Editing a nanobody against an XRE family transcriptional regulator

The surface this nanobody covers is a largely helical patch on an XRE family transcriptional regulator from Eubacteriales. It takes in a helix bearing acidic and aromatic side chains, the loop that follows, and neighboring helices with a mix of polar and hydrophobic residues.

The target sequence: MNSDYDIESTEHLLQELKKIKLNPKALHAFQEQYTPHHSFQSLSDYLNYYIAEHPNLETRKICIDANITPSYGNQIFNGTKKRPGKYKLIPICIAMGMSLTETNRALRLAEAAELDPRNKQDMALIICINEKVRTTYEVNEFLTAAELPPLE

The starting nanobody: EVQLQASGGGFVQPGGSLRLSCAASGSISSLYAVGWFRQAPGKEREFVSAIRIKYGEKSYYADSVKGRFTISRDNSKNTVYLQMNSLRAEDTATYYCAPRGNGGEYDDERYWGQGTQVTVSS

Predicted starting complex, target first:
């Protein structure tokens, strides 16, 4: 679903936009007809949807596994903290068991840079995500063994 | 903030049935989901069942209760129900309902409330 949305619906949407004339009325009419499937308005909406889809997830355990304070984590999940930093959000996504695509979606909703496969630290984080590492402790063991700086 | 209150517990024989209620102080349609959890003395709180409300309704069950428990909601009564059938001694616990998502799980008694006791015994 997510990759279908990112690939097929984007191309379809771009094709539909080619038909729209340079006219504010035409733009507004198209915007009113557009109903995005699973289009999240905020990071907190996305994260809470993900938690609802994965009923064994608990925000308390997520914060412990991500090595963040309960107060900071609560601000993210309730929407008070809208733009956590990239390297604060990645451990949360890892603790939630997110895929690379799901993690990058969370980063985009936080208006943070996505994981960059040309960045040495991000390479290691992408490997951790693909290998289903769940805790910042395990991530930092891998980073340290690879002579990279640990998170936090 | 929507507050949830669990009720409907009691004593029941093995094989019996019981229906728990989770009443909301505000509209349950504003919640992402409602979950049922249970805790026996000396054990950690464990997940039982959840109903997702936002982004499409869907029900979830722990393996230990699948096929015996049914979660549902009645929007007109602003309440989520947990119908428990074929009860076993190991289902004995204090049952809690809580909102899923939106933070707050760390604040203990306010988030979880008193719960409702279910005792399955001959």
């Amino acid at each position: 679903m997510n990759s279908d949305y990112d690939i097929e619906s984007t191309e379809h949407l771009l094709q539909e936009l080619k038909k729209i004339k340079l006219n504010p009325k035409a733009l507004h009419a198209f915007q009113e007809q557009y109903t995005p499937h699973h289009s999240f308005q905020s990071l907190s909406d996305y994260l809470n949807y993900y938690i609802a889809e994965h009923p064994n997830l608990e925000t308390r355990k997520i914060c412990i596994d991500a090595n963040i304070t309960p107060s900071y984590g609560n601000q993210i999940f309730n929407g008070t903290k809208k733009r956590p930093g990239k390297y604060k959000l990645i451990p949360i996504c890892i603790a939630m068991g997110m895929s690379l695509t799901e993690t990058n979606r969370a980063l985009r909703l936080a208006e943070a840079a996505e994981l960059d496969p040309r960045n040495k630290q991000d390479m290691a984080l992408i490997i951790c995500i693909n290998e289903k590492v769940r805790t910042t402790y395990e991530v930092n063991e891998f980073l340290t063994a690879a002579e990279l700086p640990p998170l936090e | 903030e929507v507050q949830l209150q669990a009720s409907g517990g009691g004593f029941v024989q093995p094989g019996g049935s019981l229906r728990l209620s989770c009443a909301a102080s505000g509209s349950i349609s504003s919640l992402y989901a409602v979950g049922w959890f249970r805790q026996a003395p000396g054990k950690e709180r464990e997940f039982v069942s959840a109903i997702r409300i936002k982004y499409g309704e869907k029900s979830y069950y722990a393996d230990s209760v699948k096929g015996r428990f049914t979660i549902s909601r009645d929007n007109s009564k602003n309440t989520v129900y947990l119908q428990m059938n074929s009860l076993r001694a190991e289902d004995t616990a204090t049952y809690y309902c809580a909102p899923r998502g939106n933070g707050g799980e760390y604040d203990d008694e306010r988030y979880w409330g008193q719960g409702t006791q279910v005792t399955v015994s001959s």

Numbering is sequential along each chain, with no antibody scheme. At the start, the binder's CDR1 meets target D45 and N48, while CDR2 and nearby framework residues reach F40, Y49, A52, E53 and P55. CDR3 runs from target N48 and the P55 loop across to T59, R60, C63, P70 and N74.

Nothing here is measured: the structures are predictions, and every effect on binding is a computed judgment of them. Each variant edits the baseline, the best nanobody so far, and is compared with it.

The first variant is Y32R, in CDR1, and the modelled interface deteriorates. The tyrosine hydrogen-bonds to target D45 and rests against D45 and N48. Arginine might seem a natural partner for aspartate, but the variant has no reliable placement on the target, suggesting that charge cannot stand in for the ring.

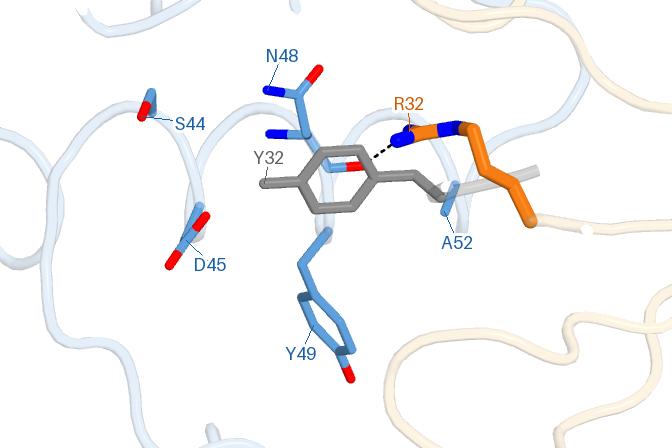
Y32R beside target D45 and N48, with the old side chain in gray, the new one in orange and target residues in blue. Only one of the repeated predictions is pictured each time, with dashes for its possible hydrogen bonds; the text follows the consensus of the predictions, so the two can differ.

G103H with Y106W, both in CDR3, also makes the modelled interface deteriorate. Binder G103 only grazes target N74 and F77, whereas Y106 lies against T59, R60, C63 and P70 and hydrogen-bonds to the backbone of the first two. Both edits add bulk and the pose becomes uncertain, but their effects cannot be separated here.

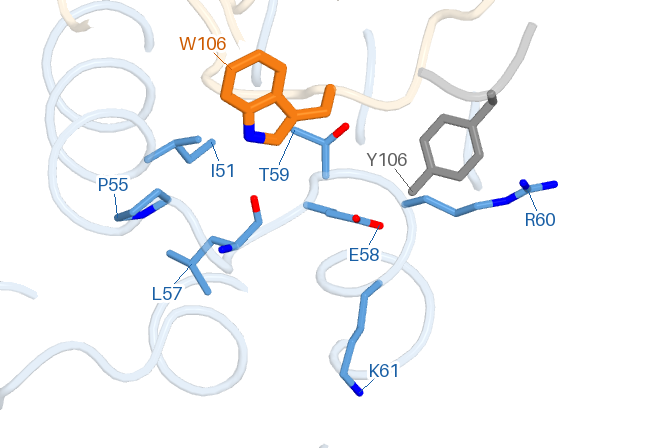
Y106W near target T59 and R60, overlaid on the baseline pose.

With N102G, in CDR3, the modelled interface improves. The hydrogen bond to target N48 comes from the backbone, so glycine keeps it, and the extra flexibility may help the loop settle. Binder Y55 gains contact with target D45, while Y106 loses its bond to the R60 backbone. N102G joins the baseline, where Y106 now has no consistent contact.

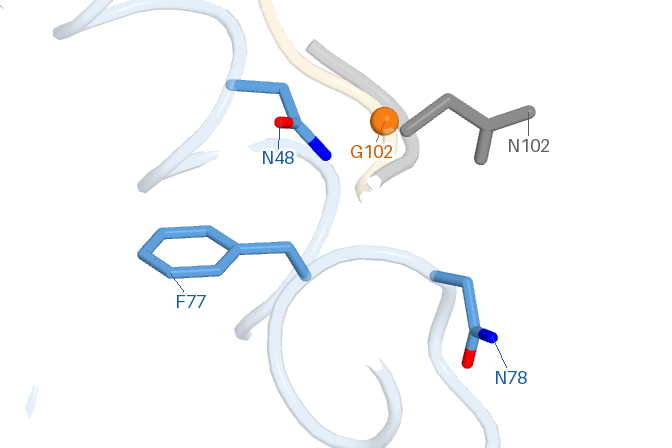
N102G with target N48, F77 and N78.

Next door, G101N causes a sharp deterioration in the modelled interface. The glycine merely brushes target N48 and I51, yet replacing it leaves no dependable pose. There may be no room for a side chain, or the loop may need a backbone shape that glycine adopts most easily.

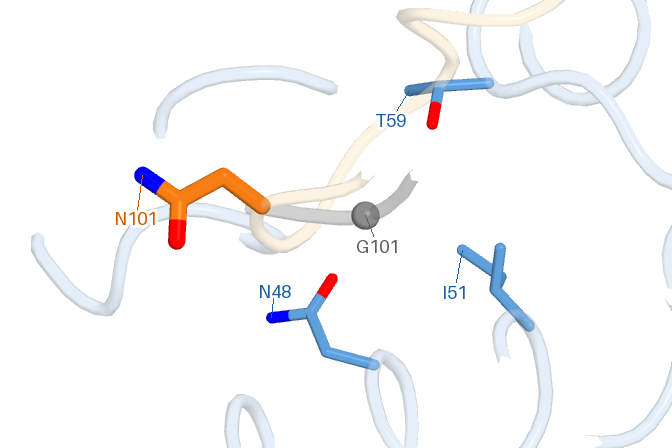
G101N near target N48, I51 and T59, overlaid on the baseline pose.

E105H, further along CDR3, leaves the modelled interface essentially unchanged. In this baseline the glutamate hardly reaches target N74, and histidine finds no lasting partner. Binder D107 comes close to target E58, pairing like charges, without a clear net cost. The edit is not kept.

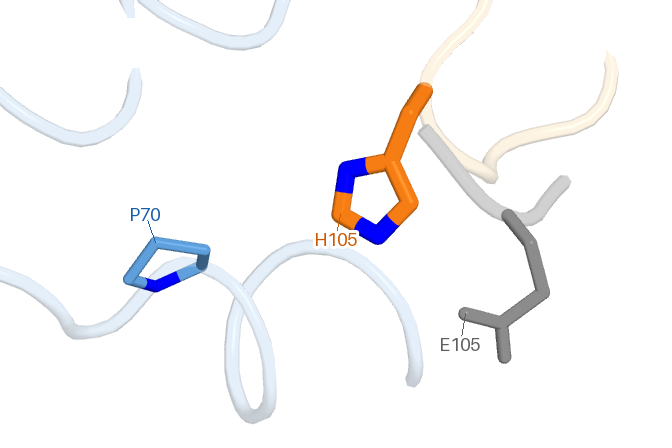
E105H near target P70, with the baseline overlaid on the new pose.

After Y106F the modelled interface again holds level. Phenylalanine settles against target T59, R60, C63, P70 and N74, where the tyrosine has no regular contact, but binder G104 loses its backbone hydrogen bond to N74. The gain and loss may cancel, and tyrosine stays.

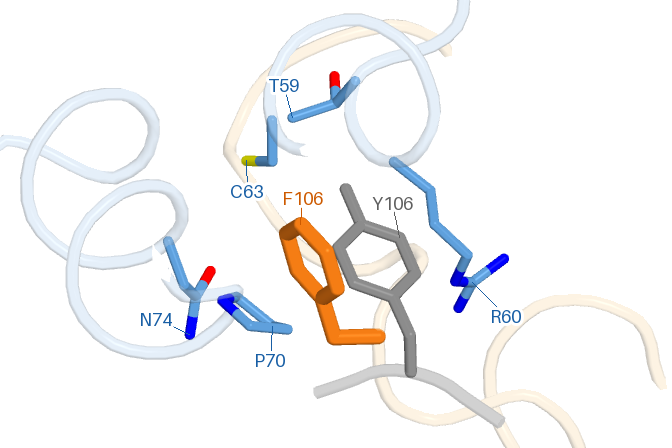
Y106F with target T59, R60, C63, P70 and N74.

R52Y, in CDR2, makes the modelled interface deteriorate. Both side chains lie against target Y49 and A52, but only arginine forms a salt bridge with E53. The pose shifts: binder Y55 leaves target F40, binder Y60 trades target P55 for A52, and binder D107 bonds to the backbone of target R60. The lost charge pair is a likely cause.

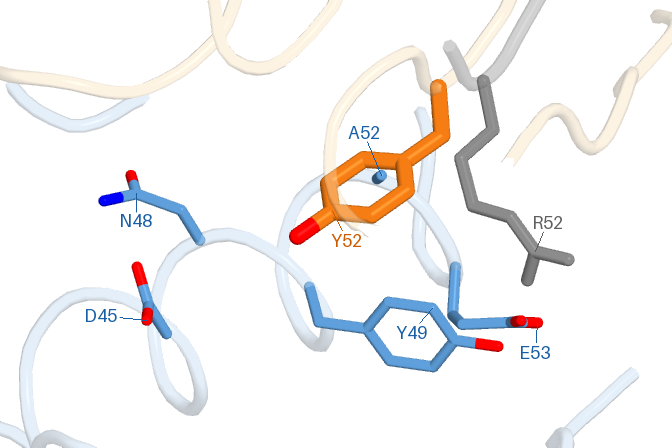
R52Y with target Y49, A52 and E53.

Combining R100V and G101R in CDR3 makes the modelled interface deteriorate severely, with no trustworthy pose. Binder R100 hydrogen-bonds to the backbone of target H54, P55 and L57 and leans on P55. Valine cannot donate those bonds. However, replacing G101 is already very costly alone, so the share due to R100V is unknown.

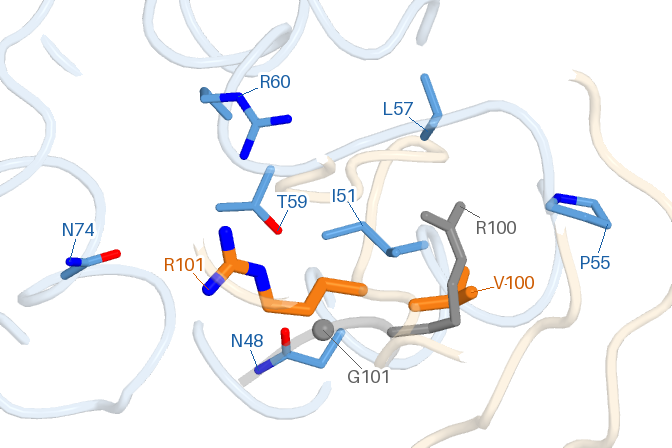
R100V and G101R near target N48, I51, P55 and L57, overlaid on the baseline pose.

For G103L plus Y106E, the result is a deterioration in the modelled interface. Leucine replaces a glycine that skims target N74 and F77, and an acid replaces a tyrosine with no stable partner. The complex becomes uncertain, and these sparse contacts do not explain why.

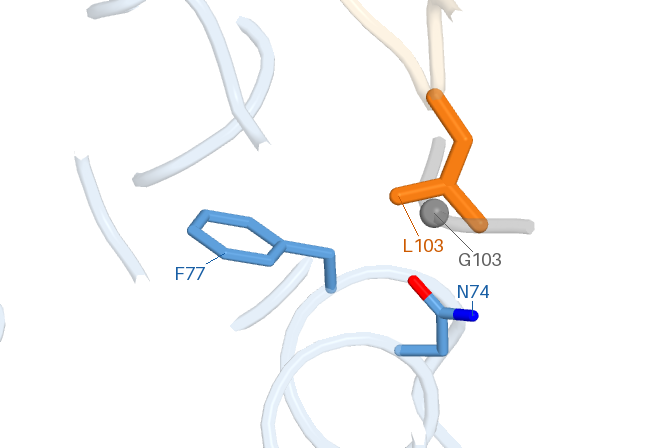
G103L with target N74 and F77.

Y32R returns alongside A33F, and the modelled interface deteriorates heavily. CDR1 again gives up the tyrosine that meets target D45 and N48, while a large ring replaces an alanine just within reach of target A52. No convincing pose emerges. Crowding at binder position 33 may add to the damage, though A33F is not tested alone.

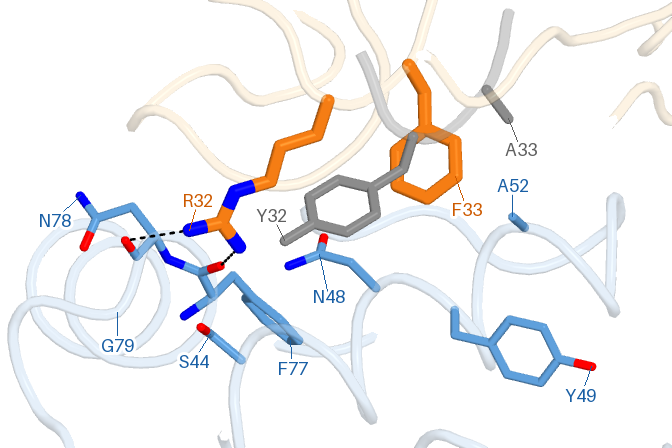
Y32R and A33F with target N48, Y49 and A52.

On its own, Y106W makes the modelled interface deteriorate. Although the baseline tyrosine has no consistent contact, tryptophan leaves the binder's placement in doubt. Since phenylalanine is tolerated, the larger double ring may be hard to accommodate, which could also contribute to the earlier result with G103H.

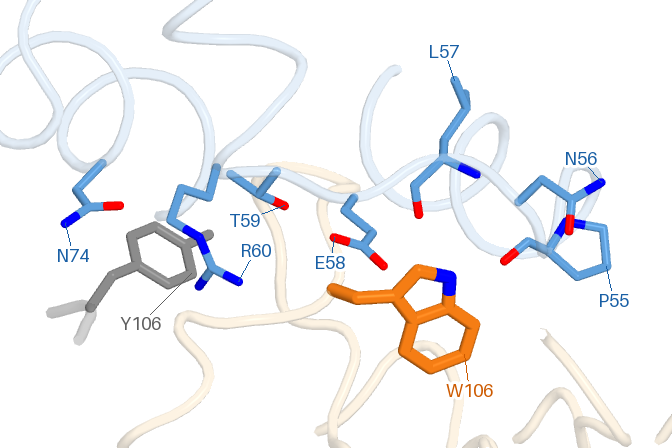
Y106W near target T59, R60 and N74, overlaid on the baseline pose.

E105Y makes no appreciable difference to the modelled interface. The ring reaches target P70, where glutamate only brushes N74, and binder D107 comes to rest against target E58. As with histidine, this side chain seems to matter little, so glutamate stays.

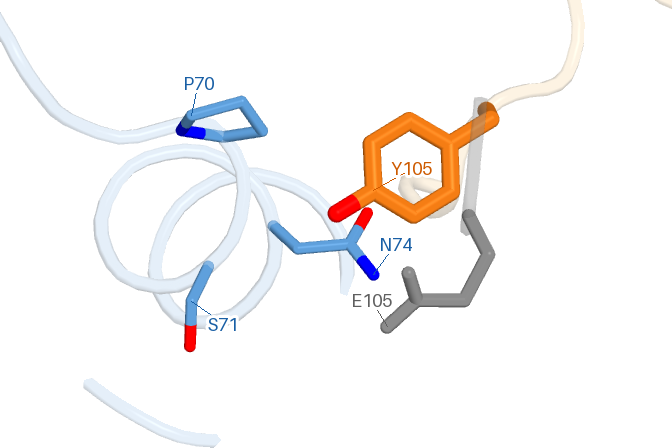
E105Y with target P70, S71 and N74.

When R52S is paired with G101H, the modelled interface deteriorates and the pose is unresolved. Serine is too short to reproduce the arginine's contacts with target Y49 and A52 and cannot form its salt bridge to E53. Histidine replaces the glycine beside target N48 and I51. Both positions have proved sensitive, so either edit could be responsible.

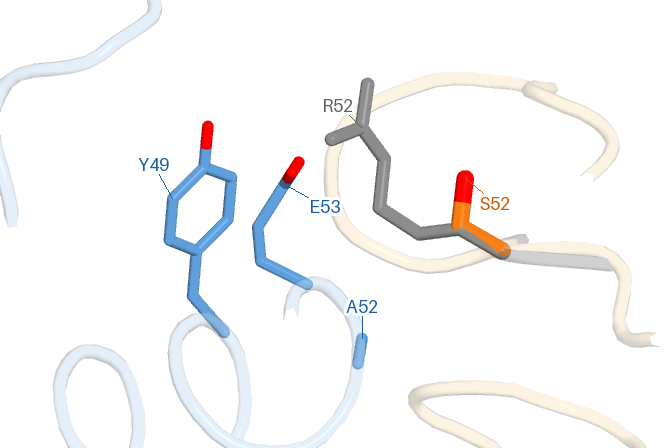
R52S near target Y49, A52 and E53, overlaid on the baseline pose.

G101F together with G104F brings a large deterioration in the modelled interface. Two rings replace CDR3 glycines, one near target N48 and I51, the other bonded through its backbone to N74, and no credible pose remains. Losing G101 could be enough, so this says little about binder position 104.

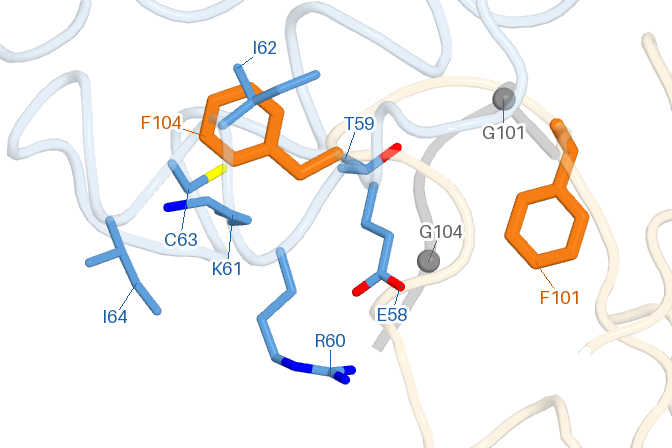
G101F and G104F near target T59, R60 and C63, overlaid on the baseline pose.

With Y55F, in CDR2, the modelled interface improves greatly. The tyrosine sits against target F40, D45 and Y49 and hydrogen-bonds to D45. Phenylalanine gives up that bond, keeps the D45 and Y49 contacts, and touches Y5 in place of F40. Binder Y60 also gains a bond to the backbone of target A52. This aromatic corner may suit a plain ring better than a hydroxyl that must shed water. Y55F is carried forward.

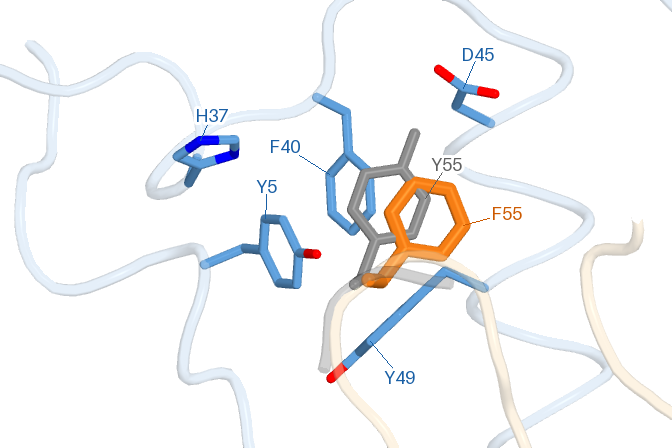
Y55F with target Y5, F40, D45 and Y49.

F55Y with E105W makes the modelled interface deteriorate steeply, leaving the pose uncertain. The hydroxyl returns to the ring that meets target Y5, D45 and Y49, and tryptophan replaces a glutamate with only a glancing N74 contact. Undoing the previous gain could account for the drop, so the tryptophan's effect is unclear.

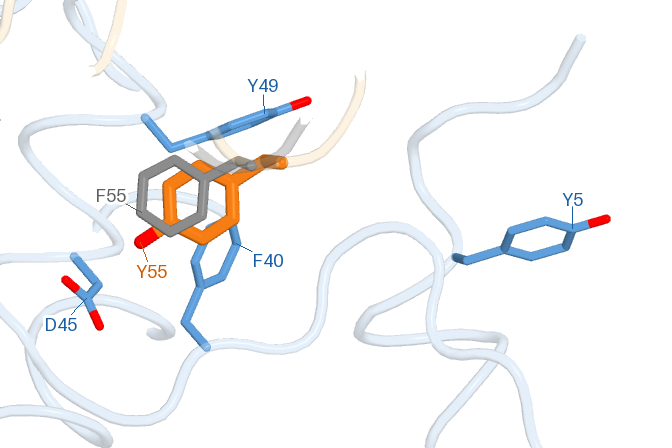
F55Y with target Y5, F40, D45 and Y49.

G103R and G104V go into CDR3 together, and the modelled interface improves. Valine keeps the glycine's backbone bond to target N74 and nestles among R60, C63, P70, G73, N74 and F77. Where G103 only grazes the target, arginine bonds to T59 through its backbone. Binder E105 gains a backbone bond to T59 too, and Y106 a hydrogen bond to N74, while binder Y60 loses its bond to target A52. Valine filling a partly hydrophobic hollow is a plausible explanation, but neither edit is isolated. Both are kept.

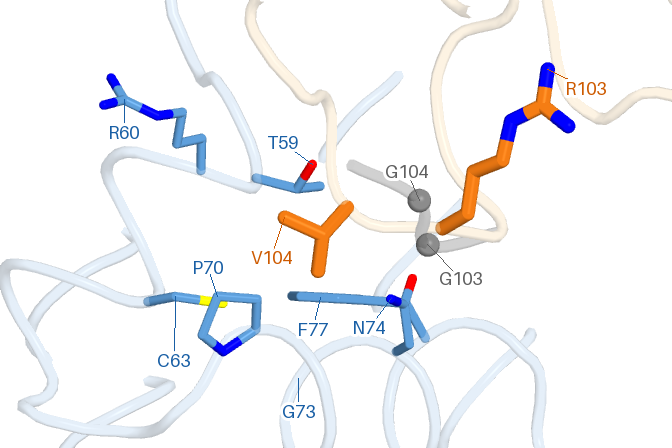
G103R and G104V with target T59, R60, C63, P70, N74 and F77.

The best design overall therefore carries Y55F, N102G, G103R and G104V. Its modelled interface is much improved over the start, though the prediction is only moderately confident.

The final nanobody: EVQLQASGGGFVQPGGSLRLSCAASGSISSLYAVGWFRQAPGKEREFVSAIRIKFGEKSYYADSVKGRFTISRDNSKNTVYLQMNSLRAEDTATYYCAPRGGRVEYDDERYWGQGTQVTVSS

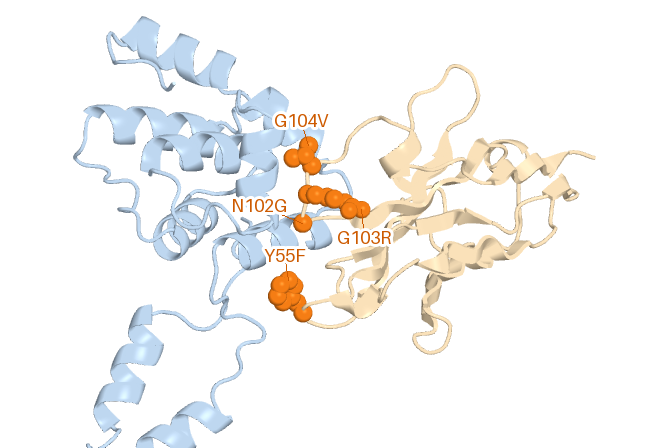
The final complex, with the target in pale blue, the binder in pale orange and side chains that differ from the start as orange spheres.

Along the target's acidic helix, the predictions favor aromatic rings and well-placed positive charges. Binder Y32 suits target D45 and N48, and binder position 55 prefers phenylalanine to tyrosine against F40, D45 and Y49. Binder R52 pairs with target E53. Further support comes from untested binder residues: K58 and Y60 at target E53, K54 at D45, and F47 at P55.

In CDR3, the predictions favor keeping R100 to donate hydrogen bonds to the backbone around target P55, glycines at 101 and 102 beside target N48, and the R103 and V104 pair, with the compact valine among target C63, P70 and F77. Binder position 105 tolerates glutamate, histidine or tyrosine, and 106 either tyrosine or phenylalanine, at least before that pair is added. They argue against arginine at binder position 32, losing the charge at 52, a hydroxyl on the ring at 55, tryptophan at 106 and replacing the glycine at 101.